# Mutating a minibinder against a Rhizobiaceae helix-turn-helix regulator

The site on this Rhizobiaceae helix-turn-helix transcriptional regulator is a largely helical surface where leucines and tryptophans lie among polar groups. A binder must cover the nonpolar side chains without stranding the polar ones. All structures and binding effects described here are computed, not measured.

Target sequence: MIKVLEGRWKLPILLRLSRGGPMRFSDLARSIPDISKRMLSQQLKQMQIDGLVRRITADATLTRVEYQLTDWGKGLKPSLASLVEWAQKAPRHGKHAKKACHQTRLPPGDM

Starting minibinder, 79 residues: PPSPYEVAILRLRELVEEGEVEAEDIEIFEALSPERRREFERNMRELVRALRRSASPATPERILRAVLIYIVKTLRSNQ

The two are predicted to dock like this:
């Protein structure tokens, strides 16, 4: 459920594609740790539906499939990169708020 | 009108109830300093503005959800 639909993978995929031109499926899969090929294929298909990514098929030779960001997807890059960098930045005033953050016992919403 | 941080908090709590994230995942985000909250809000406003150029209104919600999940897990792993 969480793995299939969620943003664990979409930001990494988008950021990898934002670095340059088209990438082949296999190269993209290799560049993102721990993603399965099935998950990557599913995420790319959804990102195509969302208008973030387009698929480029090489002619005639069967399997030269590459992916790149659409212009709209490229337009999101600055904002997404800023949020990612902000989230990765170590806090300078640096106290974490709580040590009792281990509450996996909290009932998760089952809805 | 709620700030982008307040909206994000409410949305993240819904995601915890839905089982998409754990309650521990959002605790660092809930405890952000005022300075970090302002930085988040500035960055989030930029993203929302970029998303309004979407060809489909349904797309912004899916992207915002993915961003929030990524952010809270990244914050947790970085503590």
């Amino acid at each position: 459920m969480i793995k299939v639909l969620e943003g664990r993978w979409k930001l990494p995929i988008l950021l990898r594609l934002s670095r340059g031109g088209p990438m082949r499926f296999s190269d993209l899969a290799r560049s993102i740790p721990d993603i399965s090929k099935r998950m990557l294929s599913q995420q790319l298909k959804q990102m195509q539906i969302d208008g973030l990514v387009r698929r480029i098929t090489a002619d005639a030779t069967l399997t030269r499939v590459e992916y790149q960001l659409t212009d709209w997807g490229k337009g999101l890059k600055p904002s997404l990169a800023s949020l990612v960098e902000w989230a990765q930045k170590a806090p300078r005033h640096g106290k974490h708020a709580k040590k009792a953050c281990h509450q996996t016992r909290l009932p998760p919403g089952d809805m | 009108p709620p700030s982008p941080y307040e909206v994000a908090i409410l949305r993240l709590r819904e995601l915890v109830e839905e089982g998409e994230v754990e309650a521990e995942d959002i605790e660092i985000f809930e405890a952000l300093s005022p300075e970090r909250r302002r930085e988040f809000e500035r960055n989030m406003r930029e993203l929302v503005r970029a998303l309004r150029r979407s060809a489909s209104p349904a797309t912004p919600e899916r992207i915002l959800r993915a961003v929030l999940i990524y952010i809270v897990k990244t914050l947790r792993s970085n503590q």

The binder initially lays its third and fourth helices across the site. Each trial mutates the best design so far, called the incumbent.

## Trial 1

In E20Q+N43K+A55P, binder loop residues E20 and A55 start without steady target contacts, while N43 in helix 3 rests against target S82 and L83. Introduced into the starting design, the mutations produce a predicted gain in binding and are kept.

Q20 reaches target K3, P55 meets W72, and K43 hydrogen-bonds to S82 while extending to W86. The pose shifts, and binder E46 loses its backbone hydrogen bond to target S79. Greater tryptophan coverage may help, but no single mutation can be credited.

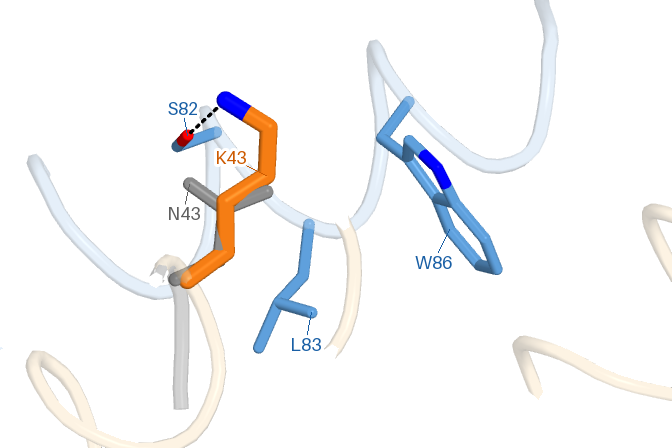
N43K beside target S82, L83 and W86, with the old side chain gray, the new one orange and target residues blue. The close-ups each come from a single predicted structure, whose polar contacts are dashed; the text goes by what most predictions agree on, which may be fewer bonds.

## Trial 2

V16L+K43P+I63V changes noncontacting V16 in helix 1, K43 beside target S82, L83 and W86, and I63 in helix 4 against target L52 and W72. When these mutations enter the incumbent, predicted binding is essentially unchanged, and they are dropped.

L16 makes no contact, P43 retains only S82 and L83, without the hydrogen bond, and V63 grazes target L52 and L76. Binder E39 trades target W86 for a salt bridge with K89, which may partly compensate.

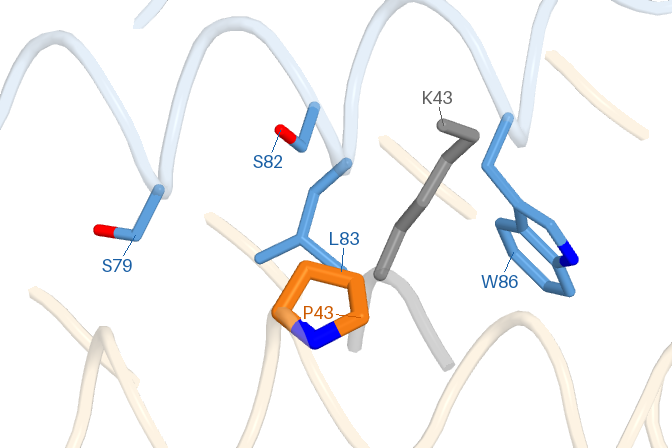
K43P with target S79, S82, L83 and W86.

## Trial 3

T59A removes a helix 4 threonine that hydrogen-bonds to target D50 and touches W72. The predicted affinity is improved, and A59 is carried forward.

Alanine touches both residues without the hydrogen bond. Binder S56 now meets target D50, and binder E39 pairs with target K89. A small, helix-favoring residue may seat this end better than a hydroxyl does.

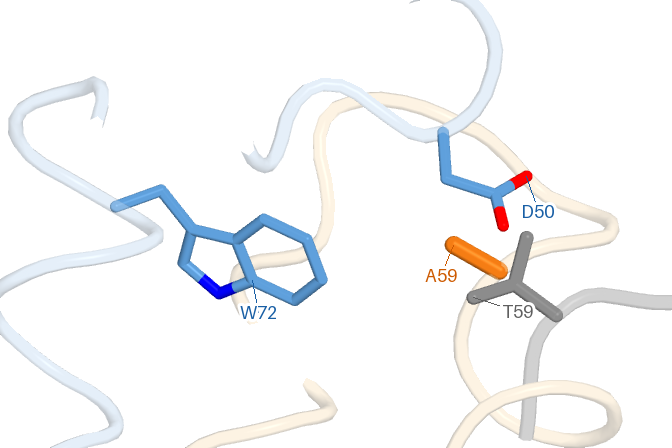
T59A against target D50 and W72.

## Trial 4

E18L+F40A+L47R+R65Q alters noncontacting E18 and R65 along with two helix 3 residues: F40, against target L83 and W86, and L47, against target S79, L80 and L83. The variant is predicted to be a severely impaired binder and is discarded.

No reliable pose emerges, so new contacts cannot be assigned. Removing an aromatic ring and putting charge into a nonpolar patch are plausible causes, though neither is isolated.

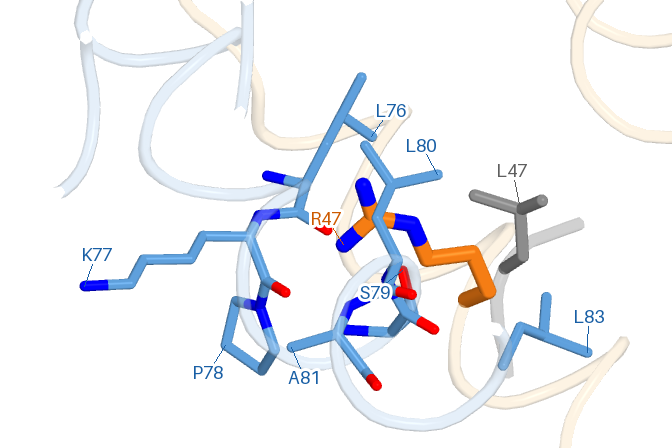
L47R near target S79, L80 and L83, with the variant laid onto the earlier design's pose.

## Trial 5

A50V enlarges a helix 3 residue whose backbone hydrogen-bonds to target W72. Predicted binding after A50V is about the same, so alanine stays.

Valine preserves the bond and reaches target L76, while binder E39 gains a salt bridge with target R92. There appears to be room here, but filling it brings little.

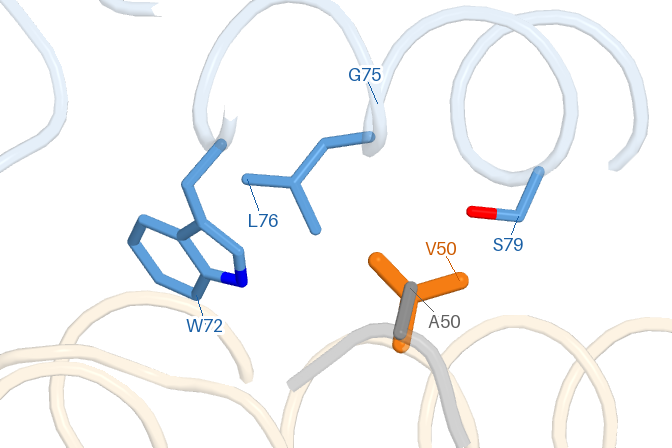
A50V among target W72, G75, L76 and S79.

## Trial 6

K43D+A50L reverses the charge beside target S82, L83 and W86, and replaces the alanine bonded to target W72. Introduced into the incumbent, the pair produces no net change in predicted binding and is dropped.

D43 still hydrogen-bonds to S82 but loses W86; L50 keeps its backbone bond and adds target L76. Positive charge at 43 seems dispensable, unless the two effects cancel.

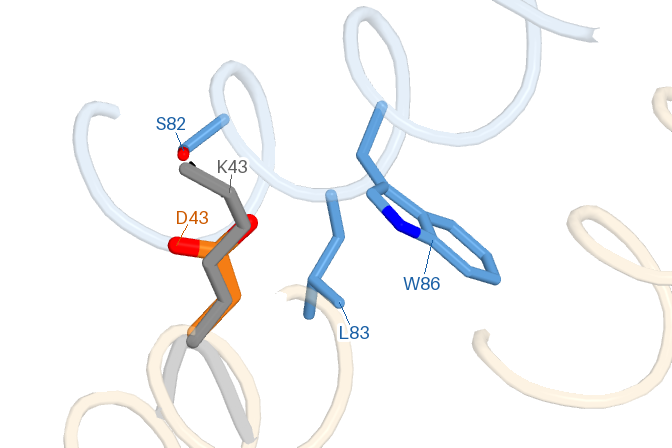
K43D near target S82, L83 and W86, with the old binder laid onto the new pose.

## Trial 7

F40Y adds a hydroxyl to the ring lying against target L83 and W86. With this mutation, modelled binding is left essentially unchanged, and phenylalanine remains.

Tyrosine touches the same residues and forms no new hydrogen bond, suggesting that the ring does the work.

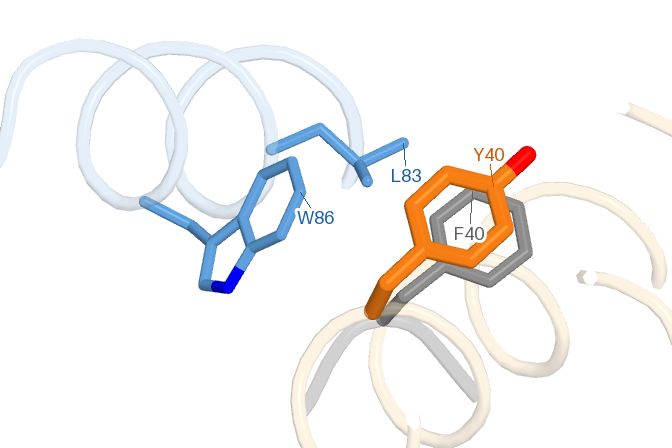
F40Y against target L83 and W86.

## Trial 8

P1S+A50L+S54A+I63V changes the noncontacting N-terminus and three neighbors of target W72: A50, loop residue S54, and I63, which also touches target L52. Expected affinity improves, and all four mutations are retained.

S1 stays free, L50 adds target L76, A54 keeps W72, and V63 keeps only L52. Elsewhere, binder P55 meets target G51, R36 meets K89, and the L47 backbone hydrogen-bonds to S79. A50L and I63V appeared earlier in neutral variants, so the gain may reflect combined repacking around W72 or the previously untried mutations.

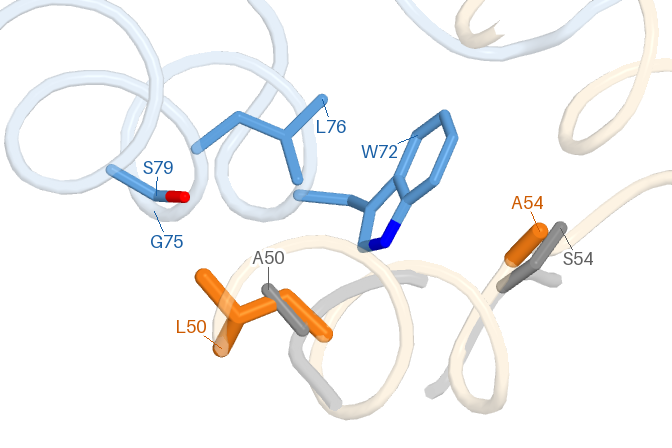
A50L and S54A near target W72, G75, L76 and S79.

## Trial 9

R11V+V16L alters two helix 1 residues, neither in steady contact with the target. The variant is predicted to be an improved binder and becomes the incumbent.

Neither new residue touches the target, but the pose shifts: binder I71 gains target W86, while binder F29 leaves W86 and R36 stops packing against K89. The contacts do not explain the gain, which may arise within the binder's fold.

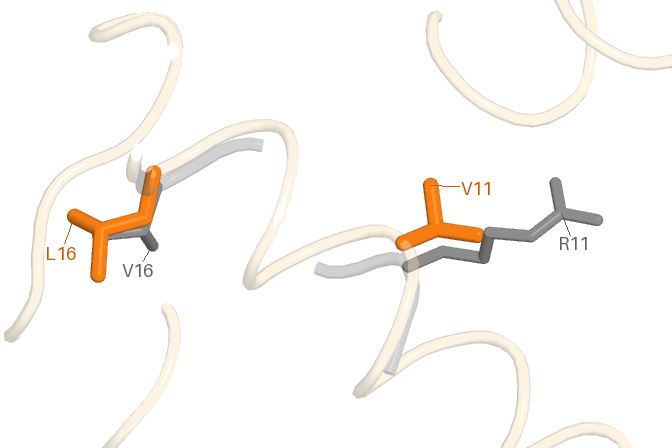
R11V and V16L, with no target residue close enough to draw.

## Trial 10

K43F+L50A+R53G+N78L replaces K43, bonded to target S82; L50, against target W72 and L76; R53, grazing W72; and N78, bonded to the target backbone at A87 and Q88. Computed binding afterward is about the same, and the incumbent stands.

F43 covers target S82, L83 and W86, A50 and G53 make only glancing contacts, and L78 rests against Q88. The hydrogen bonds at 43, 50 and 78 vanish, perhaps offset by new contacts such as binder V63 with target L76.

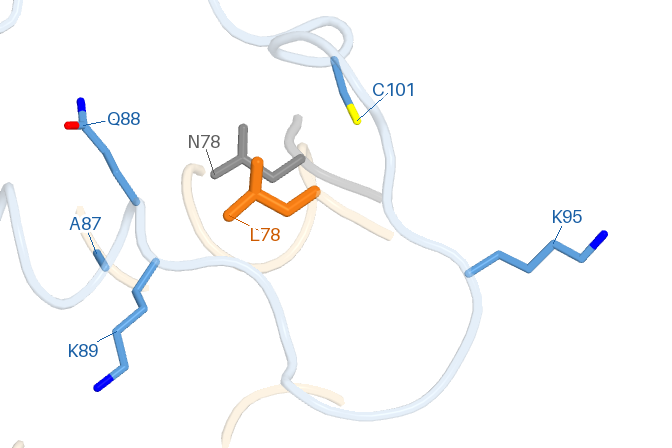
N78L near target A87, Q88, K89, K95 and C101.

## Trial 11

R36K+L50I+A54D+L75E changes R36 in helix 3, bonded to the target backbone at W86 and K89; L50 and A54, both beside target W72; and L75 in helix 4, against target W86 and A87. In the incumbent, the set produces a large predicted loss in binding and is rejected.

K36 still bonds to W86, but I50 loses the W72 hydrogen bond. D54 sits against W72, E75 scarcely reaches W86 and A87, and binder E39 loses its bonds to target W86 and K89. Carboxylates beside both tryptophans are a likely, though unseparated, cause.

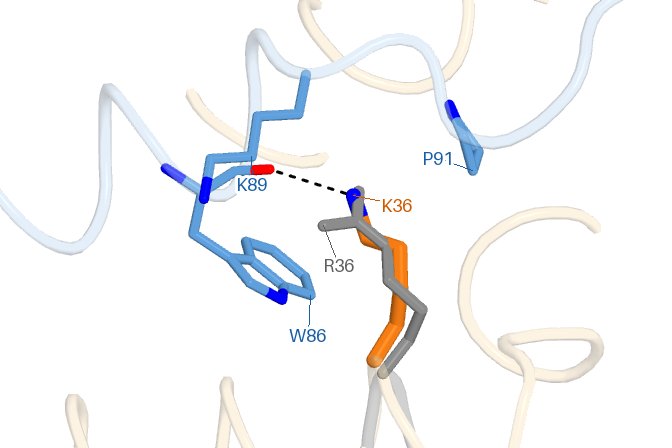
R36K near target W86, K89 and P91, with the old binder laid onto the new pose.

## Trial 12

E35Q+R36M neutralizes noncontacting E35 and its neighbor R36, which bonds to the target backbone but lies near like-charged target K89. When the pair is introduced, predicted binding is essentially unchanged, and neither mutation is kept.

Q35 remains free, and M36 lies against target W86 and A90. Nonpolar contact and reduced repulsion may balance the loss of the arginine's hydrogen bonds and binder E39's salt bridge.

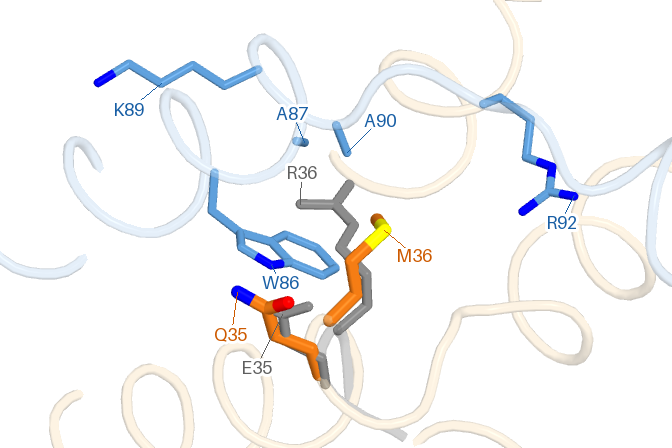
R36M and E35Q near target W86, A87, K89, A90 and R92.

## Trial 13

E35Y+T74I replaces noncontacting E35 and helix 4 residue T74, which touches target A87 and Q88. Predicted affinity is unaltered, so the incumbent holds.

Y35 brushes target R92, and I74 keeps threonine's partners. Binder Y70 gains target L15 while I71 loses L83 and W86, suggesting that packing is merely redistributed.

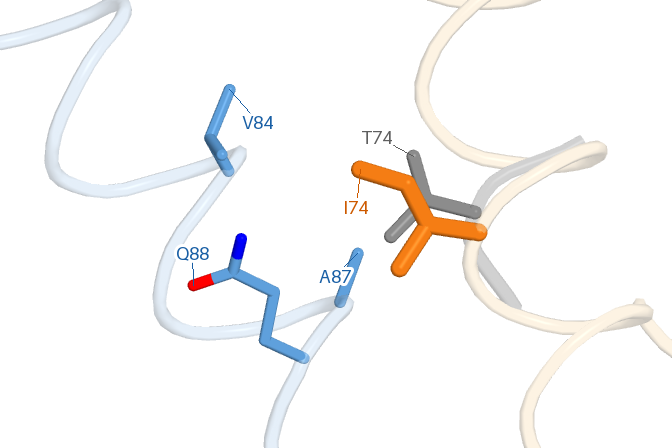
T74I beside target V84, A87 and Q88.

## Trial 14

E46Y replaces a helix 3 glutamate that only skims target S79. The variant is modelled as an equivalent binder and is set aside.

Tyrosine lies against target P78 and S79, but binder L47 loses target L80 and L51 loses L76. Contact at the rim apparently comes at the center's expense.

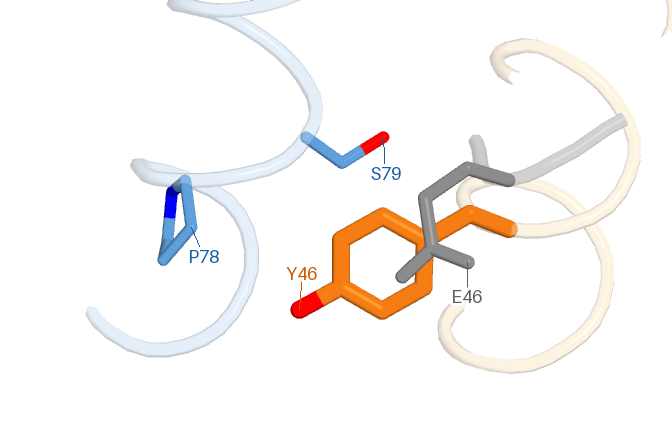
E46Y beside target P78 and S79.

## Trial 15

L75F enlarges the leucine against target W86 and A87. Predicted binding after L75F is weaker, and leucine stays.

Phenylalanine adds target A90, but binder I71 loses target L83, N78 its hydrogen bond to A87, and E39 its salt bridge with K89. The ring probably displaces neighboring contacts.

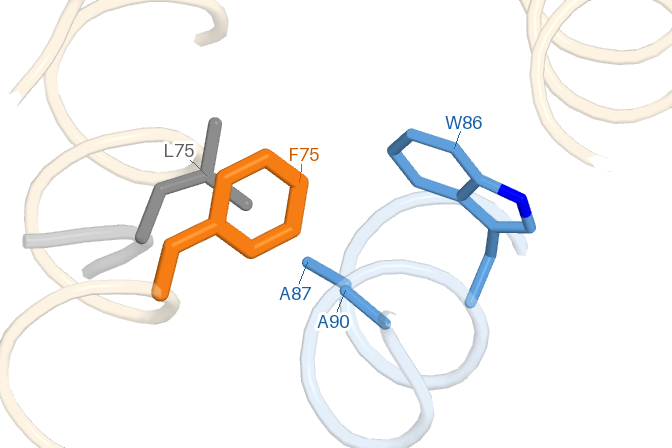
L75F against target W86, A87 and A90.

## Trial 16

L51R+P55D+A58K places charges at L51, against target W72 and L76; P55, against target G51 and W72; and A58, grazing target D50. Introduced into the incumbent, these mutations produce a large loss in predicted binding and are discarded.

R51 retains only slight contact, D55 and K58 have no steady partners, and the backbone hydrogen bonds of binder L47 and L50 disappear. Loss of nonpolar cover around target W72 is the likely reason.

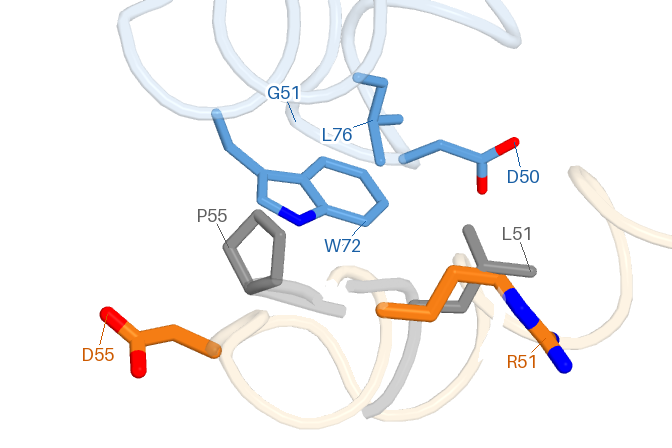
L51R and P55D near target D50, G51, W72 and L76.

## What the target wants from a binder

The best design emerges from trial 9 and carries the mutations of trials 1, 3, 8 and 9. It has a confidently modelled interface and far better predicted binding than the start.

Final sequence: SPSPYEVAILVLRELLEEGQVEAEDIEIFEALSPERRREFERKMRELVRLLRRAPSPAAPERVLRAVLIYIVKTLRSNQ

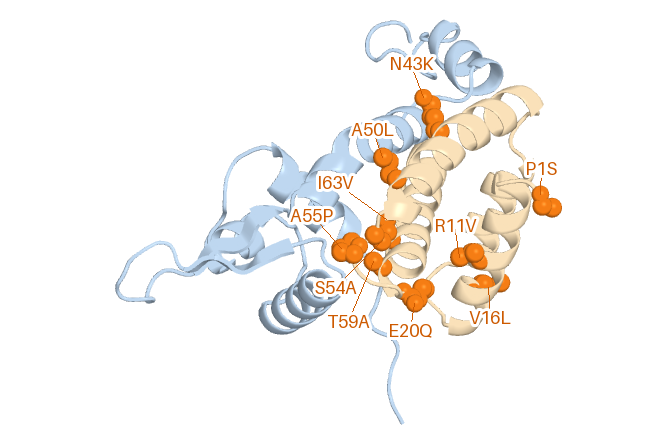
The final complex, with the target pale blue, the binder pale orange and side chains that differ from the start as orange spheres.

The predictions favor nonpolar cover over both target tryptophans and the leucines between them. Binder F40, L47, I71 and L75 cover the region around target L83 and W86; position 40 accepts phenylalanine or tyrosine, while 75 prefers leucine to phenylalanine. Around target W72, the favored arrangement combines binder L50 and L51 with compact A54, P55 and A59. Binder V63 meets target L52, and Y70 covers target L11, P12 and V84.

Polar contacts from binder R36, E39, K43, R62 and N78 border this core. Positions 36, 43 and 78 appear tolerant, and extra bulk at 35, 46 or 74 brings no predicted gain. The predictions argue against charge on the nonpolar patches: every variant placing it at binder position 47, 51, 54, 55 or 75 fares far worse, although always alongside other mutations.